# A nanobody against a cupin type-2 domain-containing protein

A lysine stood out on one strand of the target, a cupin type-2 domain-containing protein, where its positive charge met glutamates of the starting nanobody. The site around it combined aliphatic strand residues with loops bearing prolines, histidines and a methionine. All structures and binding effects described here were computed, not measured.

Target sequence: MYQLNRYNEMKITEVAQLESVKNPHNVDVRKVFEAPDTSAVVITLKPGESLKKHVTPVAVFFYVLEGTGVVETGEERQSVGRDSVVESPAMIAHTWKNESNAVVRILVVKILTTGKGKDTRLR

Starting nanobody: EVQLVESGGGVVQPGGSLRLSCAASGFTVSEYEMSWVRQAPGKGPEWVSSIIAKSDNTYYADSVKGRFTISRDNSKNTLYLQMNSLRPEDTALYYCAREDDSGLGPIDKSSQGTLVTVSS

Predicted structure:
């Protein structure tokens, strides 16, 4: 088990206060959580915007925070609304599209497969 | 120009070892999460291992834990995969990949691949 917060203190991050990071999709992406084996970002898609179809080495999951987006994973295509979770497998191409007239906001979480067999440390 | 060039593939007997290298140019390898991925004949690509940016934390697929070790040498700007106790099912095209620094986790550059064949 890792210690993800070195000081064991609550940390609160307001996403609106973060800056968007440069990314290959040219959409608003904000890093909301970063730890050695877990990262999370919030994506904002304006009407008509989309991610480029892309592959991630490890599995991710998405939580739709606002609006309704279209997710394509492998051969599947689904329209997904608020309060829904989508799991996207490692090494399978995926994308999100905003085909609506409103903003779509999505939390993306990447969790590395645990390193319990690795010889580094701990835990 | 960002480039990744791998080497070290070949034919080896079951139980043998190989060390793959992936030399990077155009960027500093320690600043990015780096991964090894393999694709067996007729199969989809499979994540093998990752090493995290700016740390020595490493992660492995269950199928290779205890047999494979990812590492990097920052003085040579090179990523390695030490593969021990190789099995026929490890036969695949192996390539290294860099994740972009957006937090989305997309592969933004990969090498061409080197074939590893494990057979008697």
């Amino acid at each position: 088990m890792y210690q993800l917060n070195r000081y064991n203190e609550m940390k609160i991050t307001e996403v609106a206060q973060l800056e968007s990071v440069k990314n290959p999709h040219n959409v608003d992406v904000r890093k909301v959580f970063e730890a050695p084996d877990t990262s999370a970002v919030v994506i904002t898609l304006k009407p008509g915007e989309s991610l480029k179809k892309h592959v991630t080495p490890v599995a991710v999951f998405f939580y739709v925070l606002e609006g309704t987006g279209v997710v394509e994973t492998g051969e599947e295509r689904q329209s997904v609304g608020r309060d829904s979770v989508v799991e996207s497998p490692a090494m399978i191409a995926h994308t999100w599209k905003n085909e609506s007239n409103a903003v779509v906001r999505i939390l993306v979480v990447k969790i590395l497969t645990t390193g319990k067999g690795k010889d580094t440390r701990l835990r | 120009e960002v480039q990744l060039v791998e080497s070290g593939g070949g034919v080896v007997q079951p139980g043998g070892s190989l060390r793959l290298s992936c030399a990077a140019s155009g960027f500093t390898v320690s600043e990015y999460e780096m991964s090894w991925v393999r694709q067996a004949p007729g199969k989809g690509p499979e994540w093998v291992s990752s090493i995290i940016a700016k740390s020595d934390n490493t992660y492995y697929a269950d199928s290779v834990k205890g047999r494979f070790t990812i590492s990097r040498d920052n003085s040579k700007n090179t990523l390695y995969l030490q593969m021990n106790s190789l099995r026929p099912e490890d036969t695949a095209l192996y390539y290294c990949a860099r994740e972009d620094d957006s937090g989305l986790g997309p592969i933004d550059k990969s090498s061409q691949g080197t074939l590893v064949t494990v057979s008697s």

Numbering ran sequentially along each chain, without an antibody scheme. The target's Lys110 formed salt bridges with binder Glu33, in the first complementarity-determining region (CDR1), and Glu99, in CDR3. Further along CDR3, Leu104 lay against target His25, Val29, Val41 and Ile43. From the binder's framework, Val37 and Pro45 met target Met91, while Trp47 covered target Pro57, Val58 and Thr113. Each design made one replacement in the running best, initially this nanobody.

## Glutamate 99 to aspartate

Predicted binding strength for the glutamate 99 to aspartate variant was lower than for the running best. At the base of CDR3, Glu99 had touched target Pro57 and paired with Lys110, whereas the variant had no reliable pose. Aspartate keeps the charge but is one methylene shorter, which suggested that reach mattered.

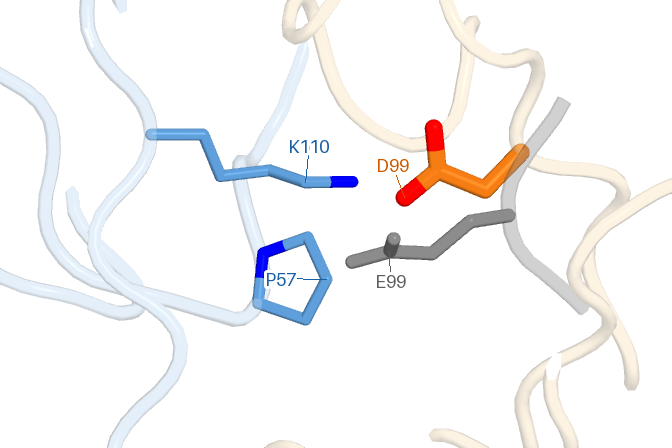
Glutamate 99 to aspartate near target Pro57 and Lys110, with the old side chain gray, the new one orange and target residues blue. Dashes in these pictures mark polar contacts in a single prediction; a bond that most other predictions lack is treated as absent in the text.

## Glutamate 33 to alanine

Replacing glutamate 33 with alanine left the binder's computed affinity about unchanged. The salt bridge to target Lys110 disappeared, and Ala33 found no lasting partner. That bridge seemed dispensable, perhaps because binder Glu99 could pair with the same lysine. Like every tie, this one was not carried forward.

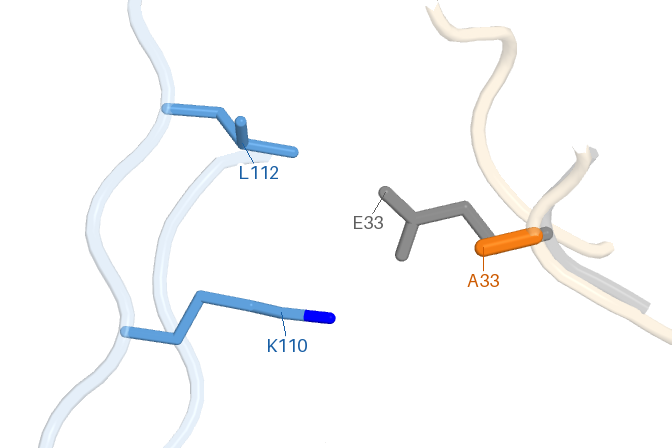
Glutamate 33 to alanine, beside target Lys110 and Leu112.

## Glutamate 33 to threonine

Changing glutamate 33 to threonine was predicted to give the target an essentially unchanged partner. Thr33 also gave up the bridge to target Lys110 without gaining a stable contact. Its hydroxyl and branched shape apparently offered no more than alanine had, and Glu33 stayed.

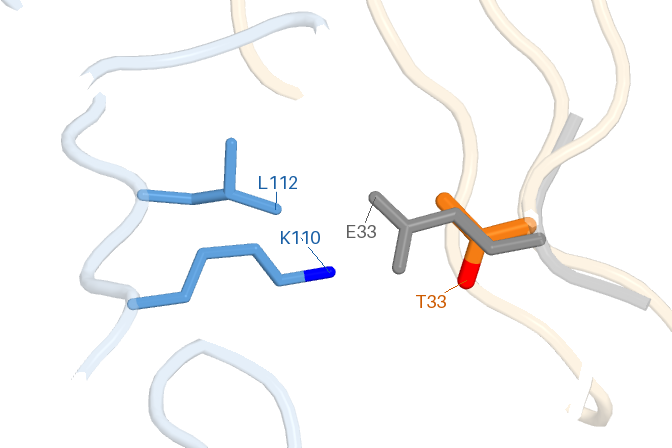
Glutamate 33 to threonine, beside target Lys110 and Leu112.

## Aspartate 101 to tryptophan

The aspartate 101 to tryptophan variant looked, as modelled, like a worse binder than the running best. In CDR3, Asp101 had held target Lys31 through a backbone hydrogen bond and a salt bridge. The variant could not be placed with confidence, so the loss of charge and the bulk of the indole both remained possible causes.

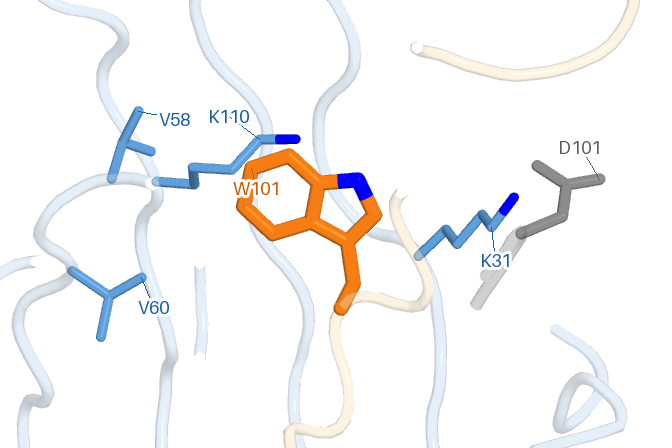
Aspartate 101 to tryptophan, laid onto the earlier pose, with target Lys31, Val58, Val60 and Lys110.

## Glycine 103 to alanine

With glycine 103 changed to alanine, the binder was expected to bind about as tightly. Gly103, midway along CDR3, had only grazed target Lys31, Ser39 and Val41. The added methyl group rested on Lys31 and Val41, but the closer contact brought no evident benefit, and glycine was retained.

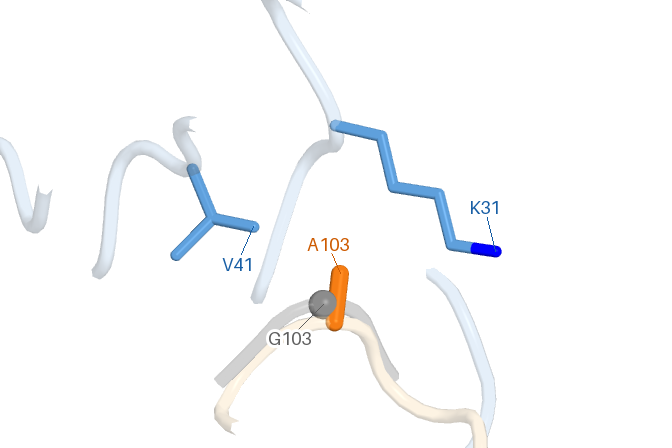
Glycine 103 to alanine, with target Lys31 and Val41.

## Isoleucine 107 to tyrosine

For isoleucine 107 to tyrosine, predicted binding was lower. Late in CDR3, Ile107 had joined its backbone to that of target Val55 by a hydrogen bond and fitted against Pro57 and Met91. No dependable pose emerged with tyrosine. The long aromatic side chain may have been hard to accommodate where the backbones came so close.

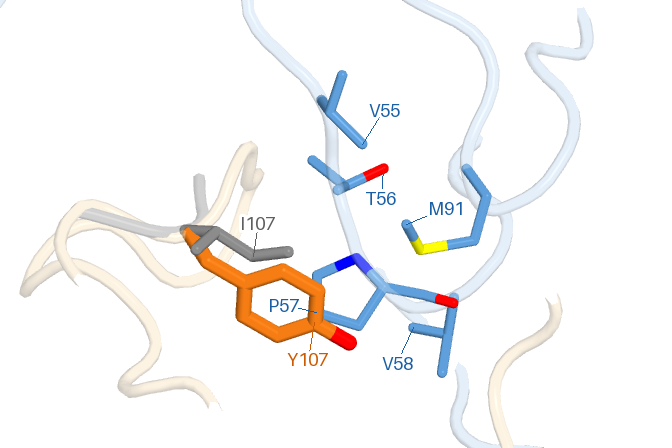
Isoleucine 107 to tyrosine, laid onto the earlier pose, near target Val55, Pro57 and Met91.

## Tyrosine 59 to phenylalanine

Computed binding strength for the tyrosine 59 to phenylalanine variant was higher than for the running best. At the far edge of CDR2, Tyr59 had lain along target Asp37, Leu112, Thr113, Thr114 and Gly115. Phe59 kept Asp37 and Leu112 and exchanged the others for target Pro36. Without its hydroxyl, the ring probably settled more readily against the nonpolar proline and leucine. This design became the running best.

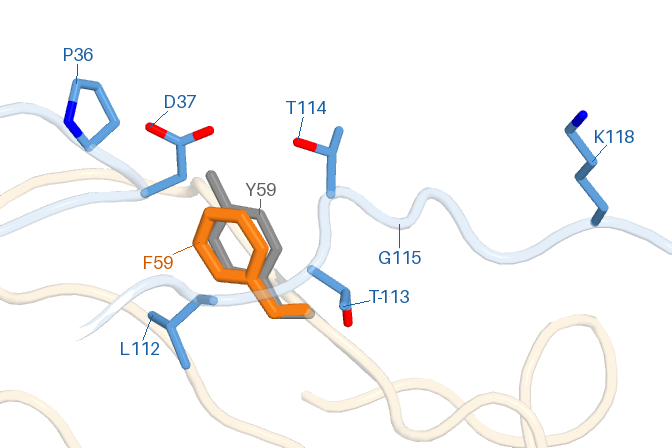
Tyrosine 59 to phenylalanine, near target Pro36, Asp37 and Leu112 through Gly115.

## Serine 102 to tyrosine

Introducing tyrosine in place of serine 102 decreased the binder's predicted affinity. The small CDR3 serine had rested on Asn23 in a target loop, and the variant's placement was uncertain. A large ring may not have suited CDR3 as it was then constituted.

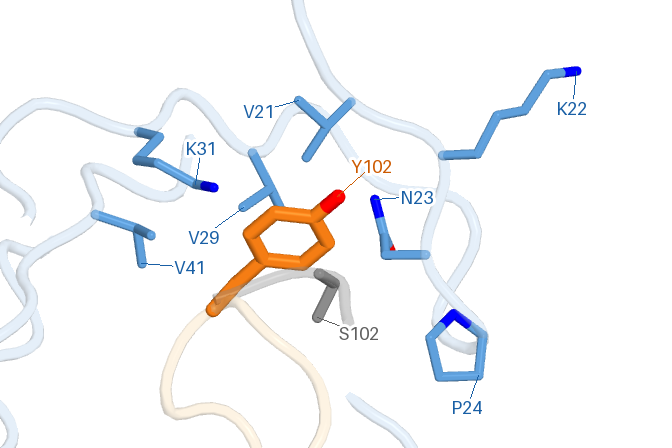
Serine 102 to tyrosine, near target Val21 through Pro24 and Lys31.

## Aspartate 100 to tyrosine

Changing aspartate 100 to tyrosine was predicted to give the target a looser partner. Asp100 had leaned on target Pro24 without forming a salt bridge across the interface. Although aromatic rings often stack well on proline, this variant yielded no trustworthy pose. The aspartate may have helped to shape CDR3, but the contacts did not settle the cause.

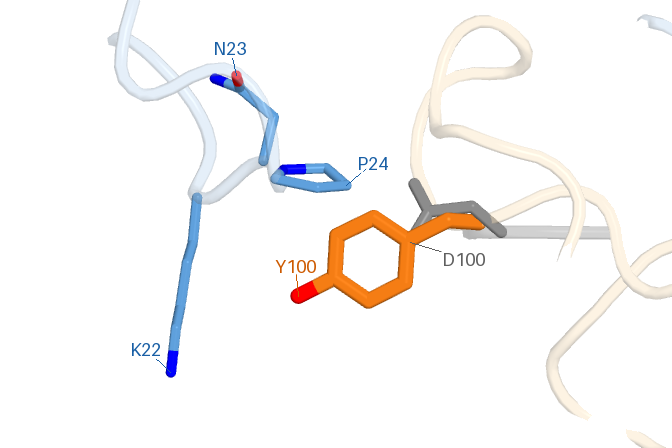
Aspartate 100 to tyrosine, with target Lys22, Asn23 and Pro24.

## Serine 102 to methionine

The serine 102 to methionine variant looked, in prediction, like a far worse binder than the running best. Serine's contact with target Asn23 gave way to a poorly defined complex. Flexibility was apparently not enough to fit a longer side chain here, and the loss of the hydroxyl may have added to the cost.

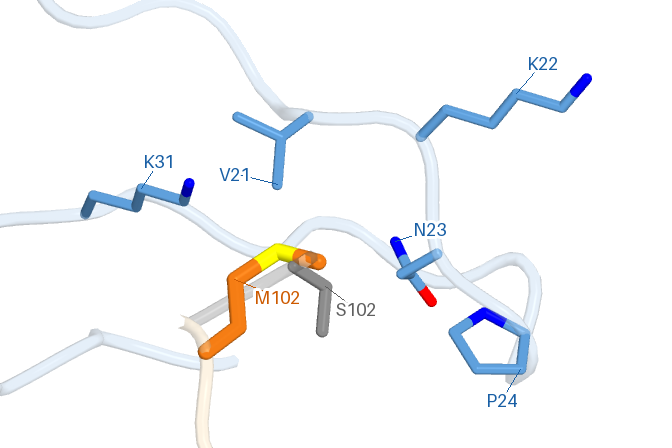
Serine 102 to methionine, laid onto the earlier pose, with target Val21 through Pro24 and Lys31.

## Isoleucine 52 to tryptophan

With isoleucine 52 changed to tryptophan, the binder was expected to bind far less tightly. In the running best, this CDR2 residue only brushed target Pro36 and Leu112, and enlarging it left no convincing pose. Light contact need not mean spare room, and the indole probably exceeded the space available.

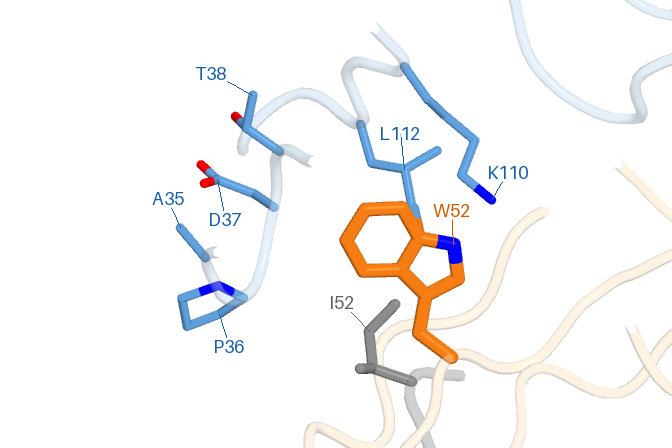
Isoleucine 52 to tryptophan, near target Pro36, Asp37, Lys110 and Leu112.

## Glycine 103 to asparagine

For glycine 103 to asparagine, computed binding was far lower. Glycine had skimmed target Lys31, Ser39 and Val41, whereas the variant could not be positioned reliably. Since alanine had been tolerated, the likelier difficulty was fitting a larger, polar amide against a partly hydrophobic strand surface.

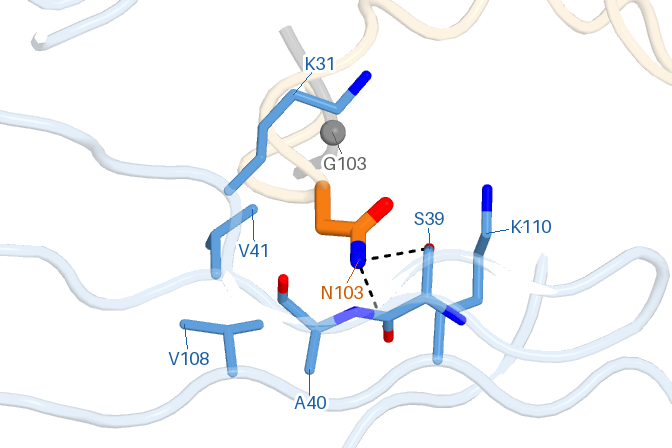
Glycine 103 to asparagine, near target Lys31, Ser39, Val41 and Lys110.

## Phenylalanine 59 to valine

Modelled binding strength for the phenylalanine 59 to valine variant was lower than for the running best. Val59 touched target Leu112 and Thr113 but lost Pro36 and Asp37. The binder shifted, bringing its Trp47 onto target Met91 and its Ile52 onto target Leu112. These gains apparently did not make up for the broad aromatic face, and Phe59 stayed.

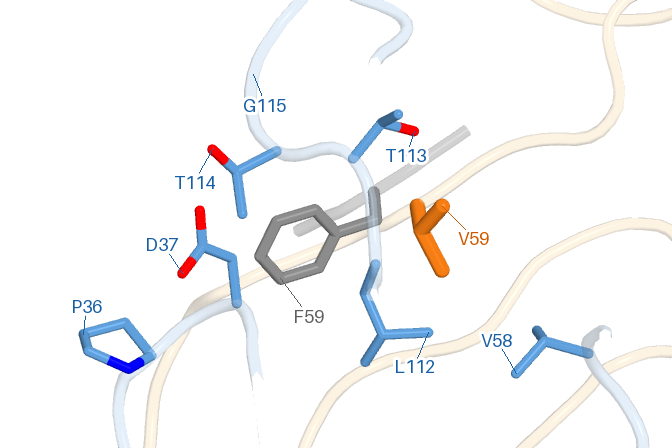
Phenylalanine 59 to valine, near target Pro36, Asp37, Leu112 and Thr113.

## Glycine 103 to alanine, alongside Phe59

Replacing glycine 103 with alanine, now in the Phe59 binder, left predicted affinity about unchanged. Where glycine had lightly met target Lys31, Ser39 and Val41, alanine made no persistent contact. The pose moved, and binder Leu104 lost target Val29. The methyl group again seemed merely tolerated and was not kept.

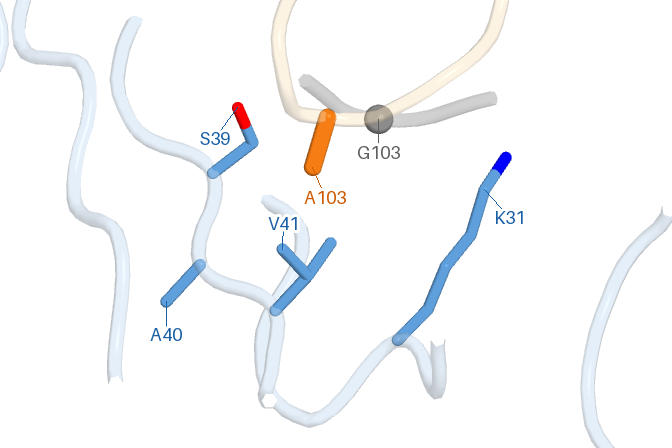
Glycine 103 to alanine, with target Lys31, Ser39, Ala40 and Val41.

## Proline 106 to alanine

Changing proline 106 to alanine was predicted to give the target a far tighter partner. Both residues sat against target His54, so the contact changes lay elsewhere in CDR3. Binder Asp101 recovered the salt bridge to target Lys31 seen in the starting design, while binder Leu104 lost target Val29.

Proline restricts the backbone, and its removal may have let the loop seat more favorably, although the contacts alone did not explain so large a gain. The design with Phe59 and Ala106 became the running best.

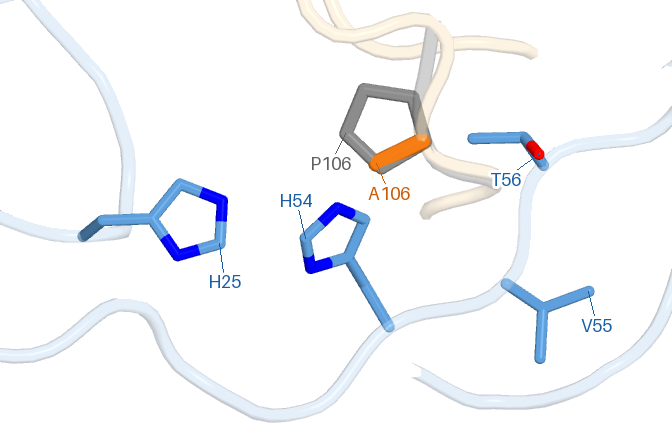
Proline 106 to alanine, with target His25, His54, Val55 and Thr56.

## Isoleucine 52 to threonine

The isoleucine 52 to threonine variant looked, as computed, like neither a better nor a worse binder than the running best. Of isoleucine's glancing contacts with target Pro36 and Leu112, threonine kept the former, and binder Ser35 gained contact with target Pro57. The position seemed to contribute little while its side chain stayed modest in size. Ile52 was retained.

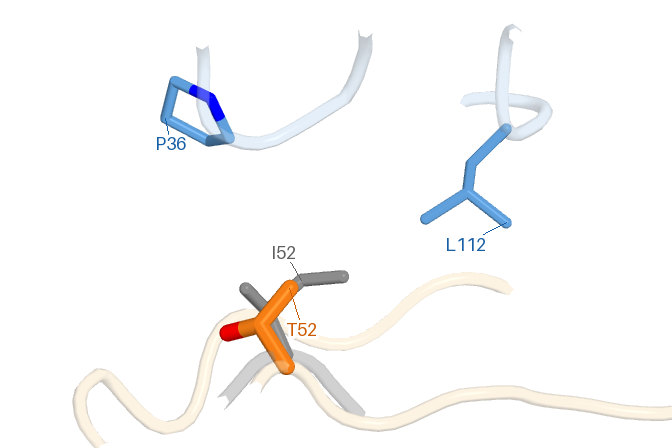
Isoleucine 52 to threonine, with target Pro36 and Leu112.

## Glycine 103 to isoleucine

With glycine 103 changed to isoleucine, the binder was expected to bind less tightly. Ile103 reached target Val29 in place of glycine's faint contacts with Lys31, Ser39 and Val41. A nonpolar side chain had now lost ground as well as a polar one, which suggested that this part of CDR3 had little tolerance for bulk.

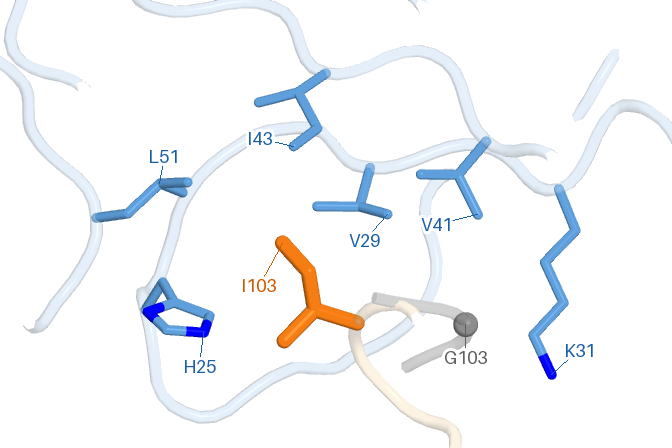
Glycine 103 to isoleucine, near target Val29, Lys31, Val41 and Ile43.

## Serine 102 to tyrosine, alongside Ala106

For serine 102 to tyrosine in the Ala106 binder, predicted binding was higher. Serine had only marginal contact with target Val21, Asn23, Val29, Lys31 and Val41. Tyrosine lay against Asn23, Pro24 and His25 of the target and formed a hydrogen bond to His25. This apparently outweighed the loss of binder Glu99's contact with target Pro57 and of binder Asp101's salt bridge to target Lys31, and the replacement was kept.

The earlier Tyr102 design had differed only in having proline at 106. Alanine there plausibly freed CDR3 to present the ring to the target loop.

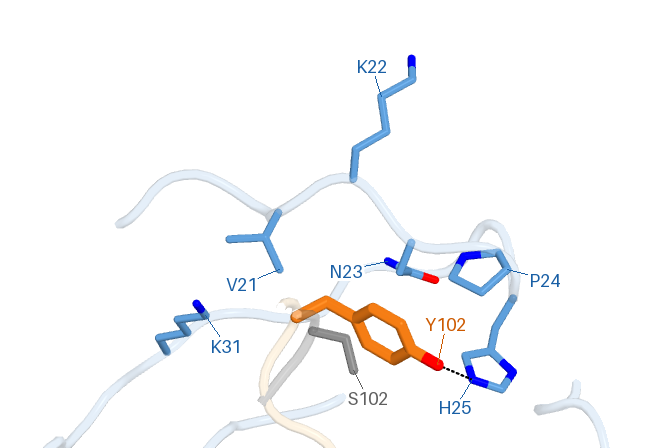
Serine 102 to tyrosine, near target Asn23, Pro24 and His25.

## The resulting nanobody

The best design overall combined tyrosine 59 to phenylalanine, proline 106 to alanine and serine 102 to tyrosine. It was predicted to bind far better than the starting nanobody, and its interface was modelled with confidence.

Final sequence: EVQLVESGGGVVQPGGSLRLSCAASGFTVSEYEMSWVRQAPGKGPEWVSSIIAKSDNTFYADSVKGRFTISRDNSKNTLYLQMNSLRPEDTALYYCAREDDYGLGAIDKSSQGTLVTVSS

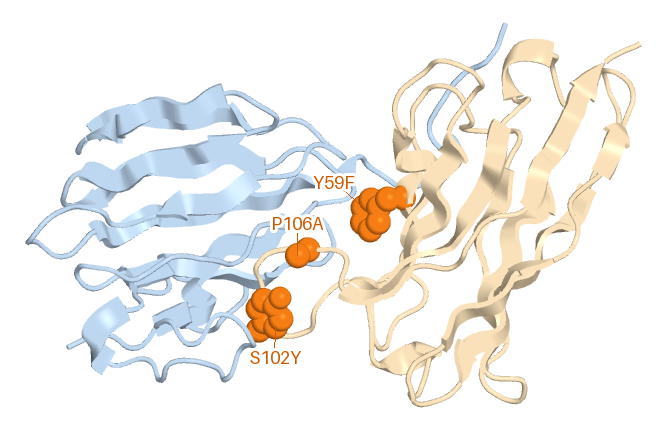
The whole final complex, with the target pale blue, the binder pale orange and the side chains that differ from the start as orange spheres.

## What the target wanted from a binder

The predictions favored an aromatic ring without a hydroxyl at binder position 59, against target Pro36, Asp37, Leu112 and Thr113. In CDR3 they favored alanine over proline at 106, beside target His54, and, only with that alanine, tyrosine at 102 along target Asn23 through His25.

They also favored keeping the binder's long Glu99 for target Lys110, Asp100 within the loop, Asp101 with its backbone hydrogen bond to target Lys31, and aliphatic Ile107 against target Val55, Pro57 and Met91. Binder Val37, Pro45, Trp47 and Leu104 supplied hydrophobic contact in both the starting and final complexes but were never varied.

Binder position 33 tolerated small neutral residues and 52 accepted threonine, while 103 was best left as glycine or alanine. The predictions argued against shortening the side chains at 59 and 99, against methionine at 102 (tried only with Pro106), and against large aromatic rings at 52, 100, 101 and 107.